Engineer: An aspartate sits in a loop of our target, a cupin from Pseudomonadota, with the binder's amide side chains gathered around it. The binder is a 70-residue minibinder.

The target sequence is MRLSIQTLSIFTSFAFLIVPFFTQAHDSNTAAGINVEKLLETEKSWDGVFYQEYPKGTPQLSILKITIAPNTSLDWHEHPVPNAAYVLDGVLTAEKKSSGEKRLLKAGEVVSEMVDSAHRGYTGKEGVTLLVFYAGQKGIPLSKPVK

The starting binder is SEEEIEEFLKEKLKAMIEEGADNPYLAEDIKTILEVGNPKQQLEMMAASYASGPDDPNIKRIREFLESLE

A model of the two together, with the target as the first chain:
């Protein structure tokens, strides 16, 4: 019982396994000591609708940190101002009311949110923590309930 | 019960409208919430959506009310 060669030859053909290629991901850092990743750049909300104009009044920037518990749905709402969300942790499903179209978002992902169109977010077994940036206008609320 | 809390919140919201809320965005949103329900979540979203530290007495009342539930 000395024929050990056959078991080695079959699985050695899997030697192109990408394990060494994971070390190449560390090369994303530049010699300049910075790393830049563009997370979002778009003229459209996630449902493919073009944004109109930025608000023309006095600019008012807002960032909300929103925590949504597991198995929780936000009610339908609209945003009157441009906004984008970043998922810090957990999982969110975004849903468009008019079509039922959905987008699943995980930690590290971003979404260009809908303006003047009814939508909601909800969670499954995981809650979610979001940062939401609003390019708003003084005197205009960030969110409005809808029927 | 949660239904009793919801009914209490609806009565508070009606009183705010009757007291002559003078913020037209706020008055419109309160009326919508009374139609669609779920006033506790909607009040949290409303409080976060309007300018912080507001001079609007109705926003101040909503924030104080939400704090009293904790």
């Amino acid at each position: 019982m000395r024929l050990s060669i056959q078991t080695l030859s079959i699985f050695t053909s899997f030697a192109f396994l990408i394990v060494p290629f994971f070390t190449q991901a560390h090369d994303s850092n530049t010699a300049a000591g910075i790393n830049v990743e563009k997370l979002l750049e778009t003229e459209k909300s996630w449902d493919g609708v073009f944004y109109q104009e930025y608000p023309k009044g006095t600019p008012q920037l807002s960032i909300l940190k929103i925590t949504i518990a597991p198995n929780t749905s936000l009610d339908w709402h609209e945003h009157p101002v441009p906004n984008a969300a970043y998922v810090l942790d957990g999982v969110l499903t975004a849903e468009k009311k008019s079509s039922g179209e959905k987008r699943l978002l995980k930690a590290g992902e971003v979404v260009s949110e809908m303006v003047d169109s009814a939508h909601r977010g909800y969670t499954g077994k995981e809650g979610v923590t979001l940062l939401v940036f609003y390019a708003g206008q003084k005197g205009i609320p960030l969110s409005k309930p809808v029927k | 019960s949660e239904e009793e809390i919801e009914e209490f919140l609806k009565e508070k919201l009606k009183a705010m409208i009757e007291e002559g809320a003078d913020n037209p965005y706020l008055a419109e949103d309160i009326k919508t919430i009374l139609e669609v329900g779920n006033p506790k979540q909607q009040l949290e979203m409303m409080a976060a959506s309007y300018a912080s530290g507001p001079d609007d007495p109705n926003i101040k009342r909503i924030r104080e009310f939400l704090e009293s539930l904790e």

How do they meet?

Analyst: That aspartate is D75. The binder's second and third helices lie against its loop and against the target's stretch from P141 to K147. In what follows, residues numbered 60 or above are the target's, and lower ones are the binder's. The complexes are models, and every binding outcome is a prediction drawn from them.

Engineer: Take Y25N, I33V, Q41H and M45Y together. Y25 rests on P141 and I33 on P145. Q41 hydrogen-bonds to the S73 and D75 backbone, and M45 grazes S143.

Analyst: Computed binding goes down sharply, and no reliable placement emerges. Smaller side chains may cover the prolines poorly, but the substitutions can't be judged separately.

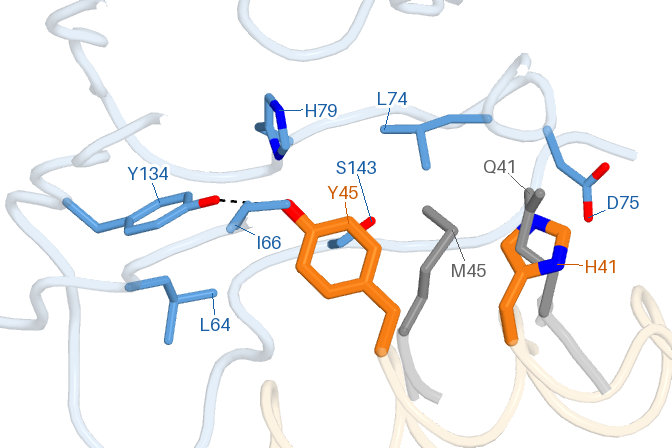
Q41H and M45Y near L74, D75 and S143, with old side chains gray, new ones orange and target residues blue. Only one of the repeated predictions is pictured each time, with dashes for its possible hydrogen bonds; some don't hold up in repeat predictions, and the text doesn't count them.

Engineer: What about E28D with Q41E? E28 forms a salt bridge with K144, and Q41 lies against L74 while bonding to the neighboring backbone.

Analyst: Predicted affinity is much lower, with the binder's position uncertain. Aspartate has less reach, while glutamate loses the amide's hydrogen-bond donor and may repel D75.

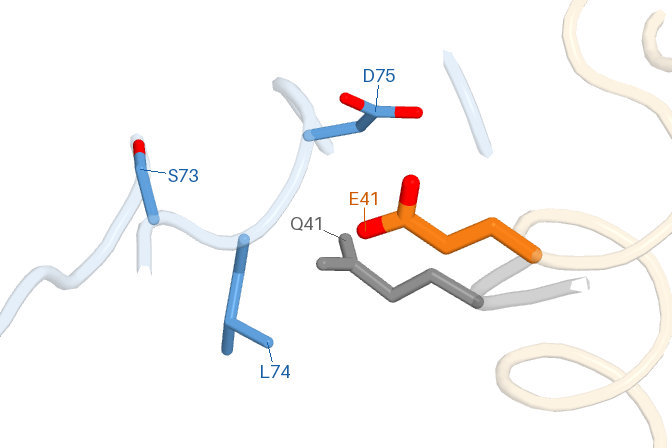
Q41E beside S73, L74 and D75.

Engineer: And A48W with Y50L? A48 just brushes L64 and L142, and Y50 leans on P141.

Analyst: Predicted binding is greatly reduced, and the models settle on no clear arrangement. Tryptophan could be too bulky, or the proline may need its aromatic partner.

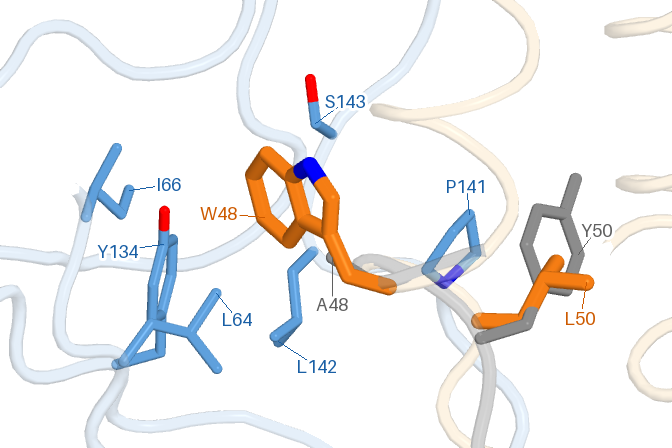
A48W and Y50L with L64, P141 and L142.

Engineer: This step combines Y25N, D29T, T32D and P39Y. Y25 touches P141, D29 meets K144 and P145, and T32 covers P145 and V146. P39 has no lasting contact.

Analyst: Computed binding goes down steeply, leaving no trustworthy complex. Putting a charge against nonpolar P145 and V146 is one plausible cost.

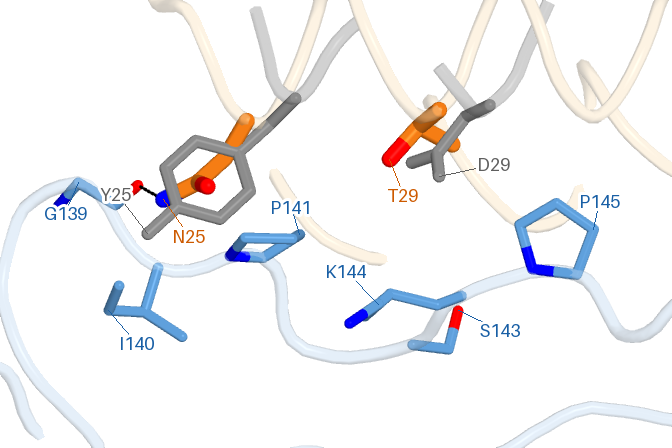
Y25N and D29T near P141, K144 and P145.

Engineer: How do E28K and M45L fare? E28 pairs with K144, and M45 scarcely reaches S143.

Analyst: Predicted affinity is far lower, and the docking is unresolved. Lysine facing lysine could repel, though M45L may contribute.

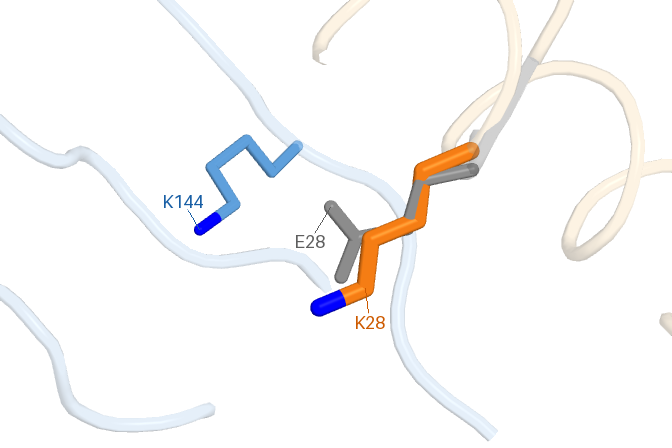
E28K with K144.

Engineer: Consider E35F alone. E35 lies along K147 and forms a salt bridge with it.

Analyst: Predicted binding is reduced. There is no dependable model, but phenylalanine cannot pair charges, so losing the bridge is a likely cause.

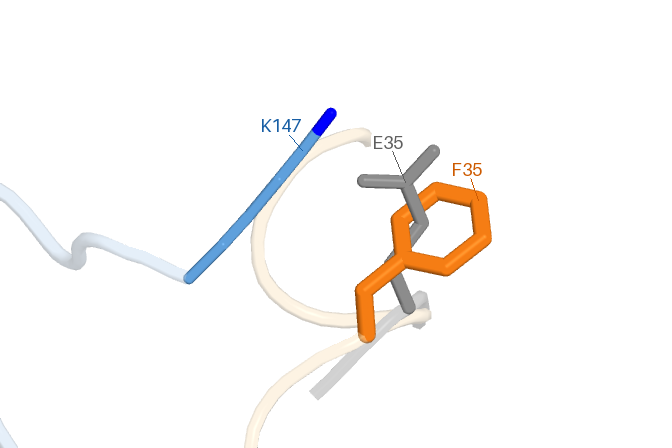
E35F with K147.

Engineer: Now D29Y, N38K, Q41L and S49G. D29 pairs with K144, N38 and Q41 hydrogen-bond to the D75 loop, and S49 bonds to the L142 and S143 backbone.

Analyst: Computed binding goes down a long way, with no convincing fit. Several polar contacts are disturbed at once, and glycine may loosen the third helix.

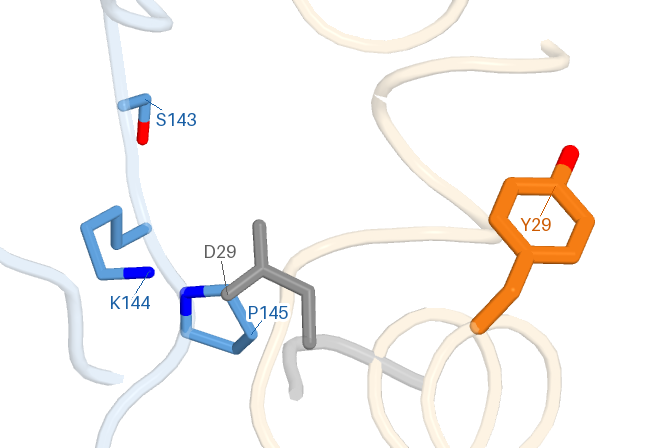
D29Y overlaid on the earlier design's pose, near S143, K144 and P145.

Engineer: What of E28Q, N38R, Q42I and M45L? E28 bridges to K144, N38 and Q42 hydrogen-bond to D75, and M45 skims S143.

Analyst: Predicted binding is much reduced, and the binder finds no definite seat. Arginine could in principle pair with D75, but isoleucine cannot replace the glutamine's hydrogen bond. No single cause is isolated.

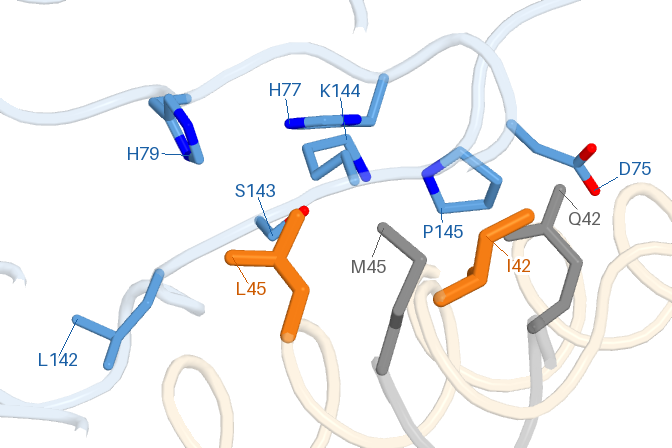
Q42I and M45L overlaid on the earlier design's pose, near D75, H77 and S143.

Engineer: And V36Y by itself? V36 sits against K147.

Analyst: Predicted affinity is lower. The pose is doubtful, so I can only suggest that a broad, rigid ring fits badly here.

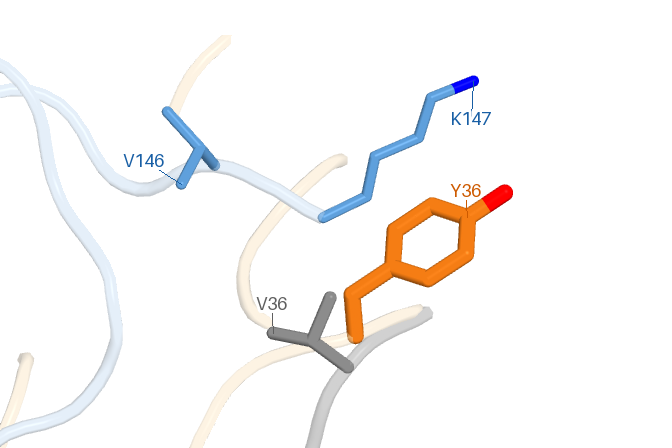
V36Y beside V146 and K147.

Engineer: Next come V36K, Q42N, S49A and G53M. V36 touches K147, Q42 bonds to D75, and S49 bonds to the L142 and S143 backbone. G53 has no steady partner.

Analyst: Computed binding goes up greatly, and this replaces the start as the running best. K36 forms a salt bridge with D75 and hydrogen-bonds to the W76 and V146 backbone, apparently tying both parts of the site together. N42 still bonds to D75, A49 keeps the backbone bond to L142, and M53 spreads over G139, I140 and P141. Binder S52 gains contacts with I140 and L142, while E28 and D29 lose their bridges to K144. The credit belongs to the set.

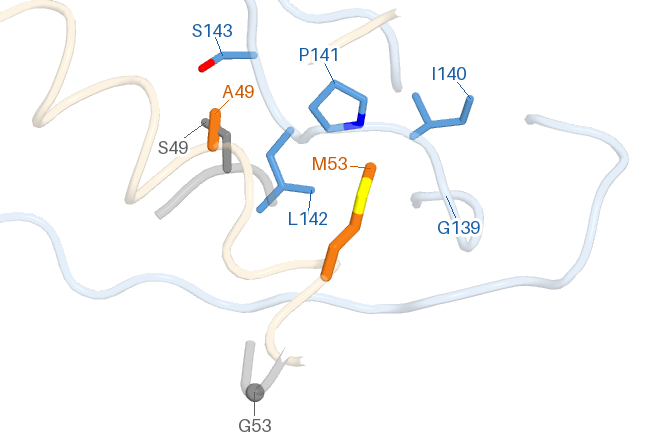
S49A and G53M along the stretch from G139 to S143.

Engineer: From there, what do K36R and A49L do? K36 links D75, W76 and V146, and A49 sits close against L142 and S143.

Analyst: Predicted affinity is much lower, with no credible pose. Arginine keeps the charge, so its wider tip or leucine's bulk may be the trouble.

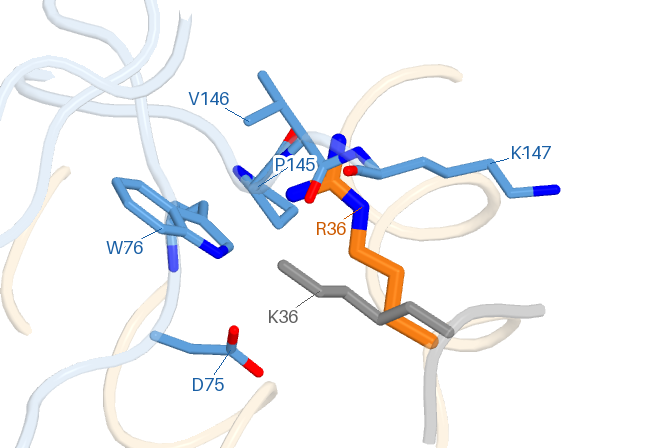
K36R overlaid on the earlier design's pose, with D75, W76 and V146.

Engineer: Then D29E, N38G, Q41N and N42Q? D29 touches K144 and P145, and the other three hydrogen-bond to the D75 loop.

Analyst: Predicted binding is heavily reduced, and the interface is undefined. Even conservative swaps alter reach, and glycine removes an amide altogether, which may upset the network around D75.

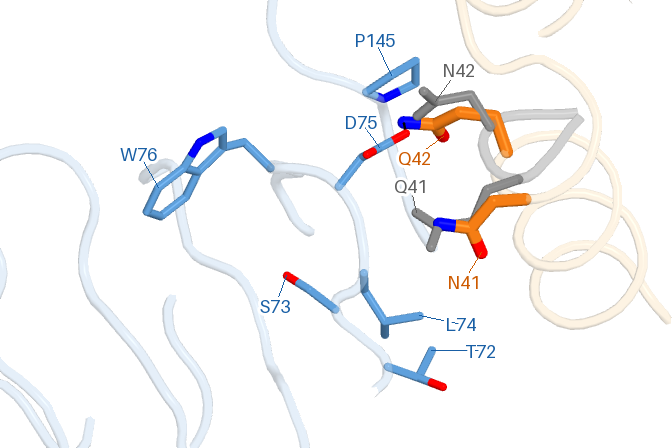
Q41N and N42Q near S73, L74 and D75.

Engineer: What about S52G? In its loop, S52 touches L142, bonds to the I140 backbone, and uses its own backbone to bond to Q60.

Analyst: Computed binding goes up, making this the running best. G52 keeps only the Q60 bond, so contacts don't explain the gain. Glycine may let the loop turn with less strain.

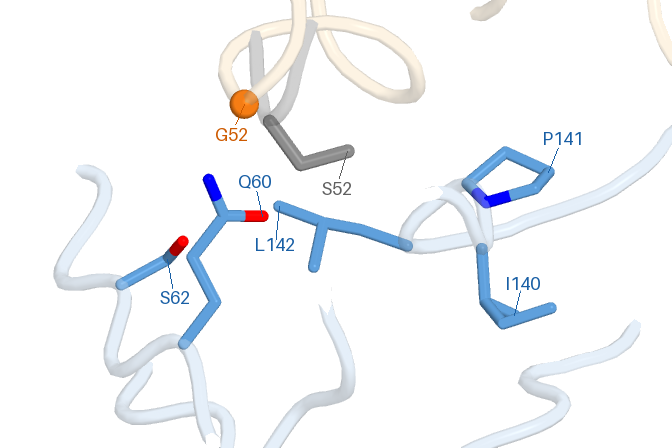
S52G with Q60, I140 and L142.

Engineer: And D29S, where D29 now rests on P145?

Analyst: Predicted affinity is lower. S29 still touches P145, but M53 loses contact with I140 and P141. Removing a negative charge near K144 may shift the binder.

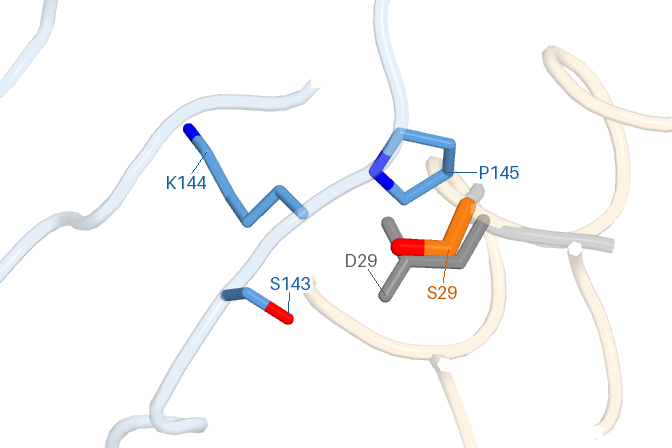
D29S beside S143, K144 and P145.

Engineer: Take Y25D, N42L, A49L and A51K. Y25 covers P141, N42 bonds to D75, A49 meets L142 and S143, and A51 is just within reach of L64.

Analyst: Computed binding goes down severely, without a reliable structure. Charges arrive beside nonpolar residues, D75 loses a donor, and position 49 grows. Any of these could matter.

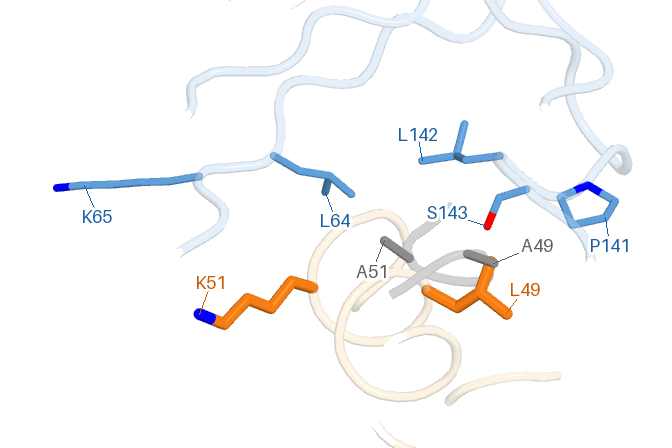
A49L and A51K overlaid on the earlier design's pose, near L64, L142 and S143.

Engineer: How about D29G, E35M, G52S and M53T? D29 touches P145, E35 pairs with K147, G52 bonds to Q60, and M53 spans G139 to P141.

Analyst: Predicted binding is strongly reduced, and the placement is unclear. The set undoes the favorable glycine at 52, removes two acids and shortens the side chain at 53, so the costs may add up.

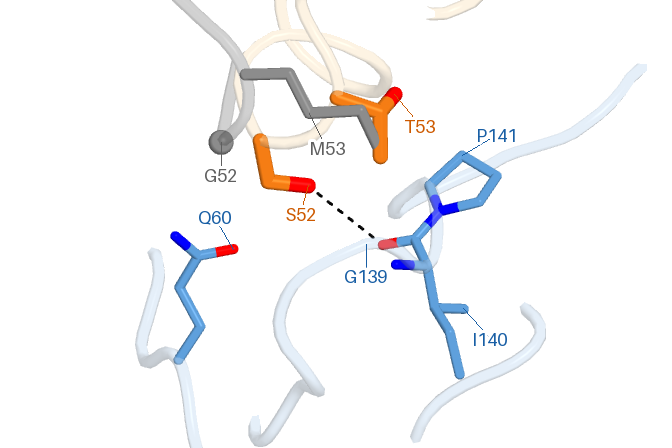
M53T and G52S with Q60, G139, I140 and P141.

Engineer: What does A49S do alone? A49 touches S143 and bonds backbone to backbone with L142.

Analyst: Predicted affinity is far lower. Serine keeps that bond, touches L142 and adds hydrogen bonds to S143, and E28 regains its bridge to K144. However, G52 loses Q60 and M53 loses I140. The hydroxyl may displace the following loop or be costly to bury. Extra hydrogen bonds need not improve a prediction.

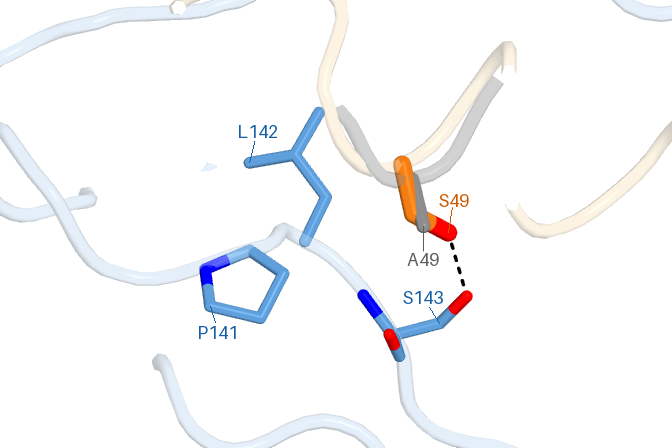
A49S with P141, L142 and S143.

Engineer: And A51N? A51 has only a glancing contact with L64.

Analyst: Computed binding goes down. N51 makes fuller contact with L64, but a polar amide against leucine probably gives up water for little return.

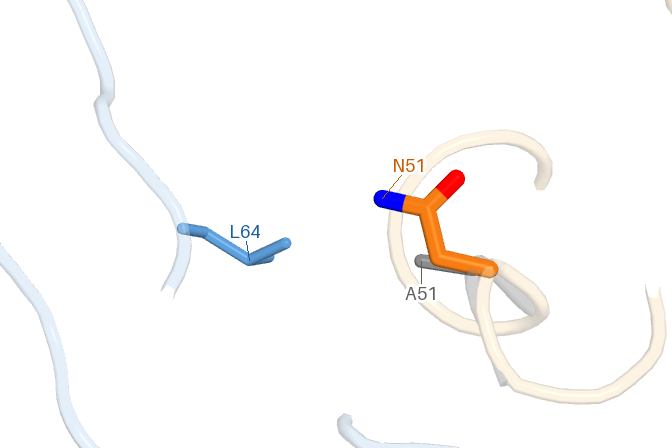
A51N beside L64.

Engineer: What happens with A21I and A27K? Neither alanine has a steady target contact.

Analyst: Predicted binding is improved, and this becomes the running best. Neither new residue makes a steady contact either, though E28 bridges to K144 again. The effect is presumably indirect, perhaps through the binder's own fold.

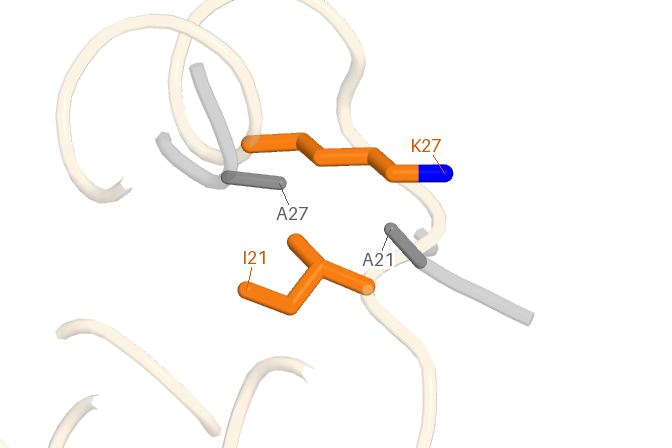
A21I and A27K, with no target residue close enough to draw.

Engineer: Which design is best overall?

Analyst: That one. It carries A21I, A27K, V36K, Q42N, S49A, S52G and G53M, with a confidently modeled interface and much higher predicted affinity than the start.

Its sequence is SEEEIEEFLKEKLKAMIEEGIDNPYLKEDIKTILEKGNPKQNLEMMAAAYAGMPDDPNIKRIREFLESLE

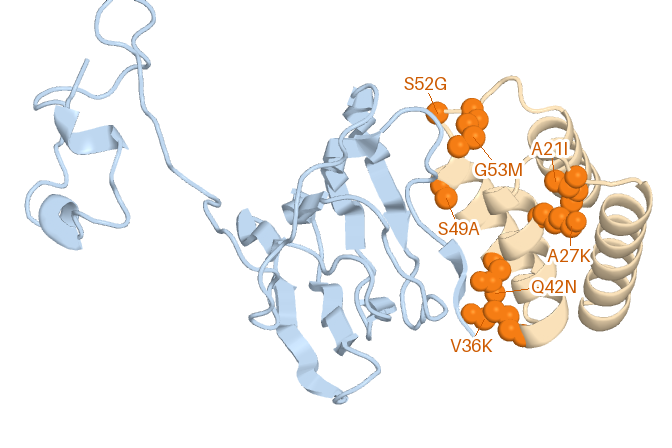
The whole final complex, with the target pale blue, the binder pale orange and side chains that differ from the start as orange spheres.

Engineer: So what does this target want from a binder?

Analyst: Around D75, the predictions favor hydrogen-bond donors of suitable reach: lysine at 36 and the amides N38, Q41 and N42. They favor Y25, Y50 and M53 against P141, T32 and I33 against P145, and acids at 28, 29 and 35 near K144 and K147. Much of that rests on grouped substitutions.

Single substitutions give firmer support for alanine at 49, glycine at 52, and keeping D29 and E35. The predictions argue against aromatic rings at 35 or 36, an amide at 51 beside L64, and even a small hydroxyl at 49, where the binder's backbone meets the target's.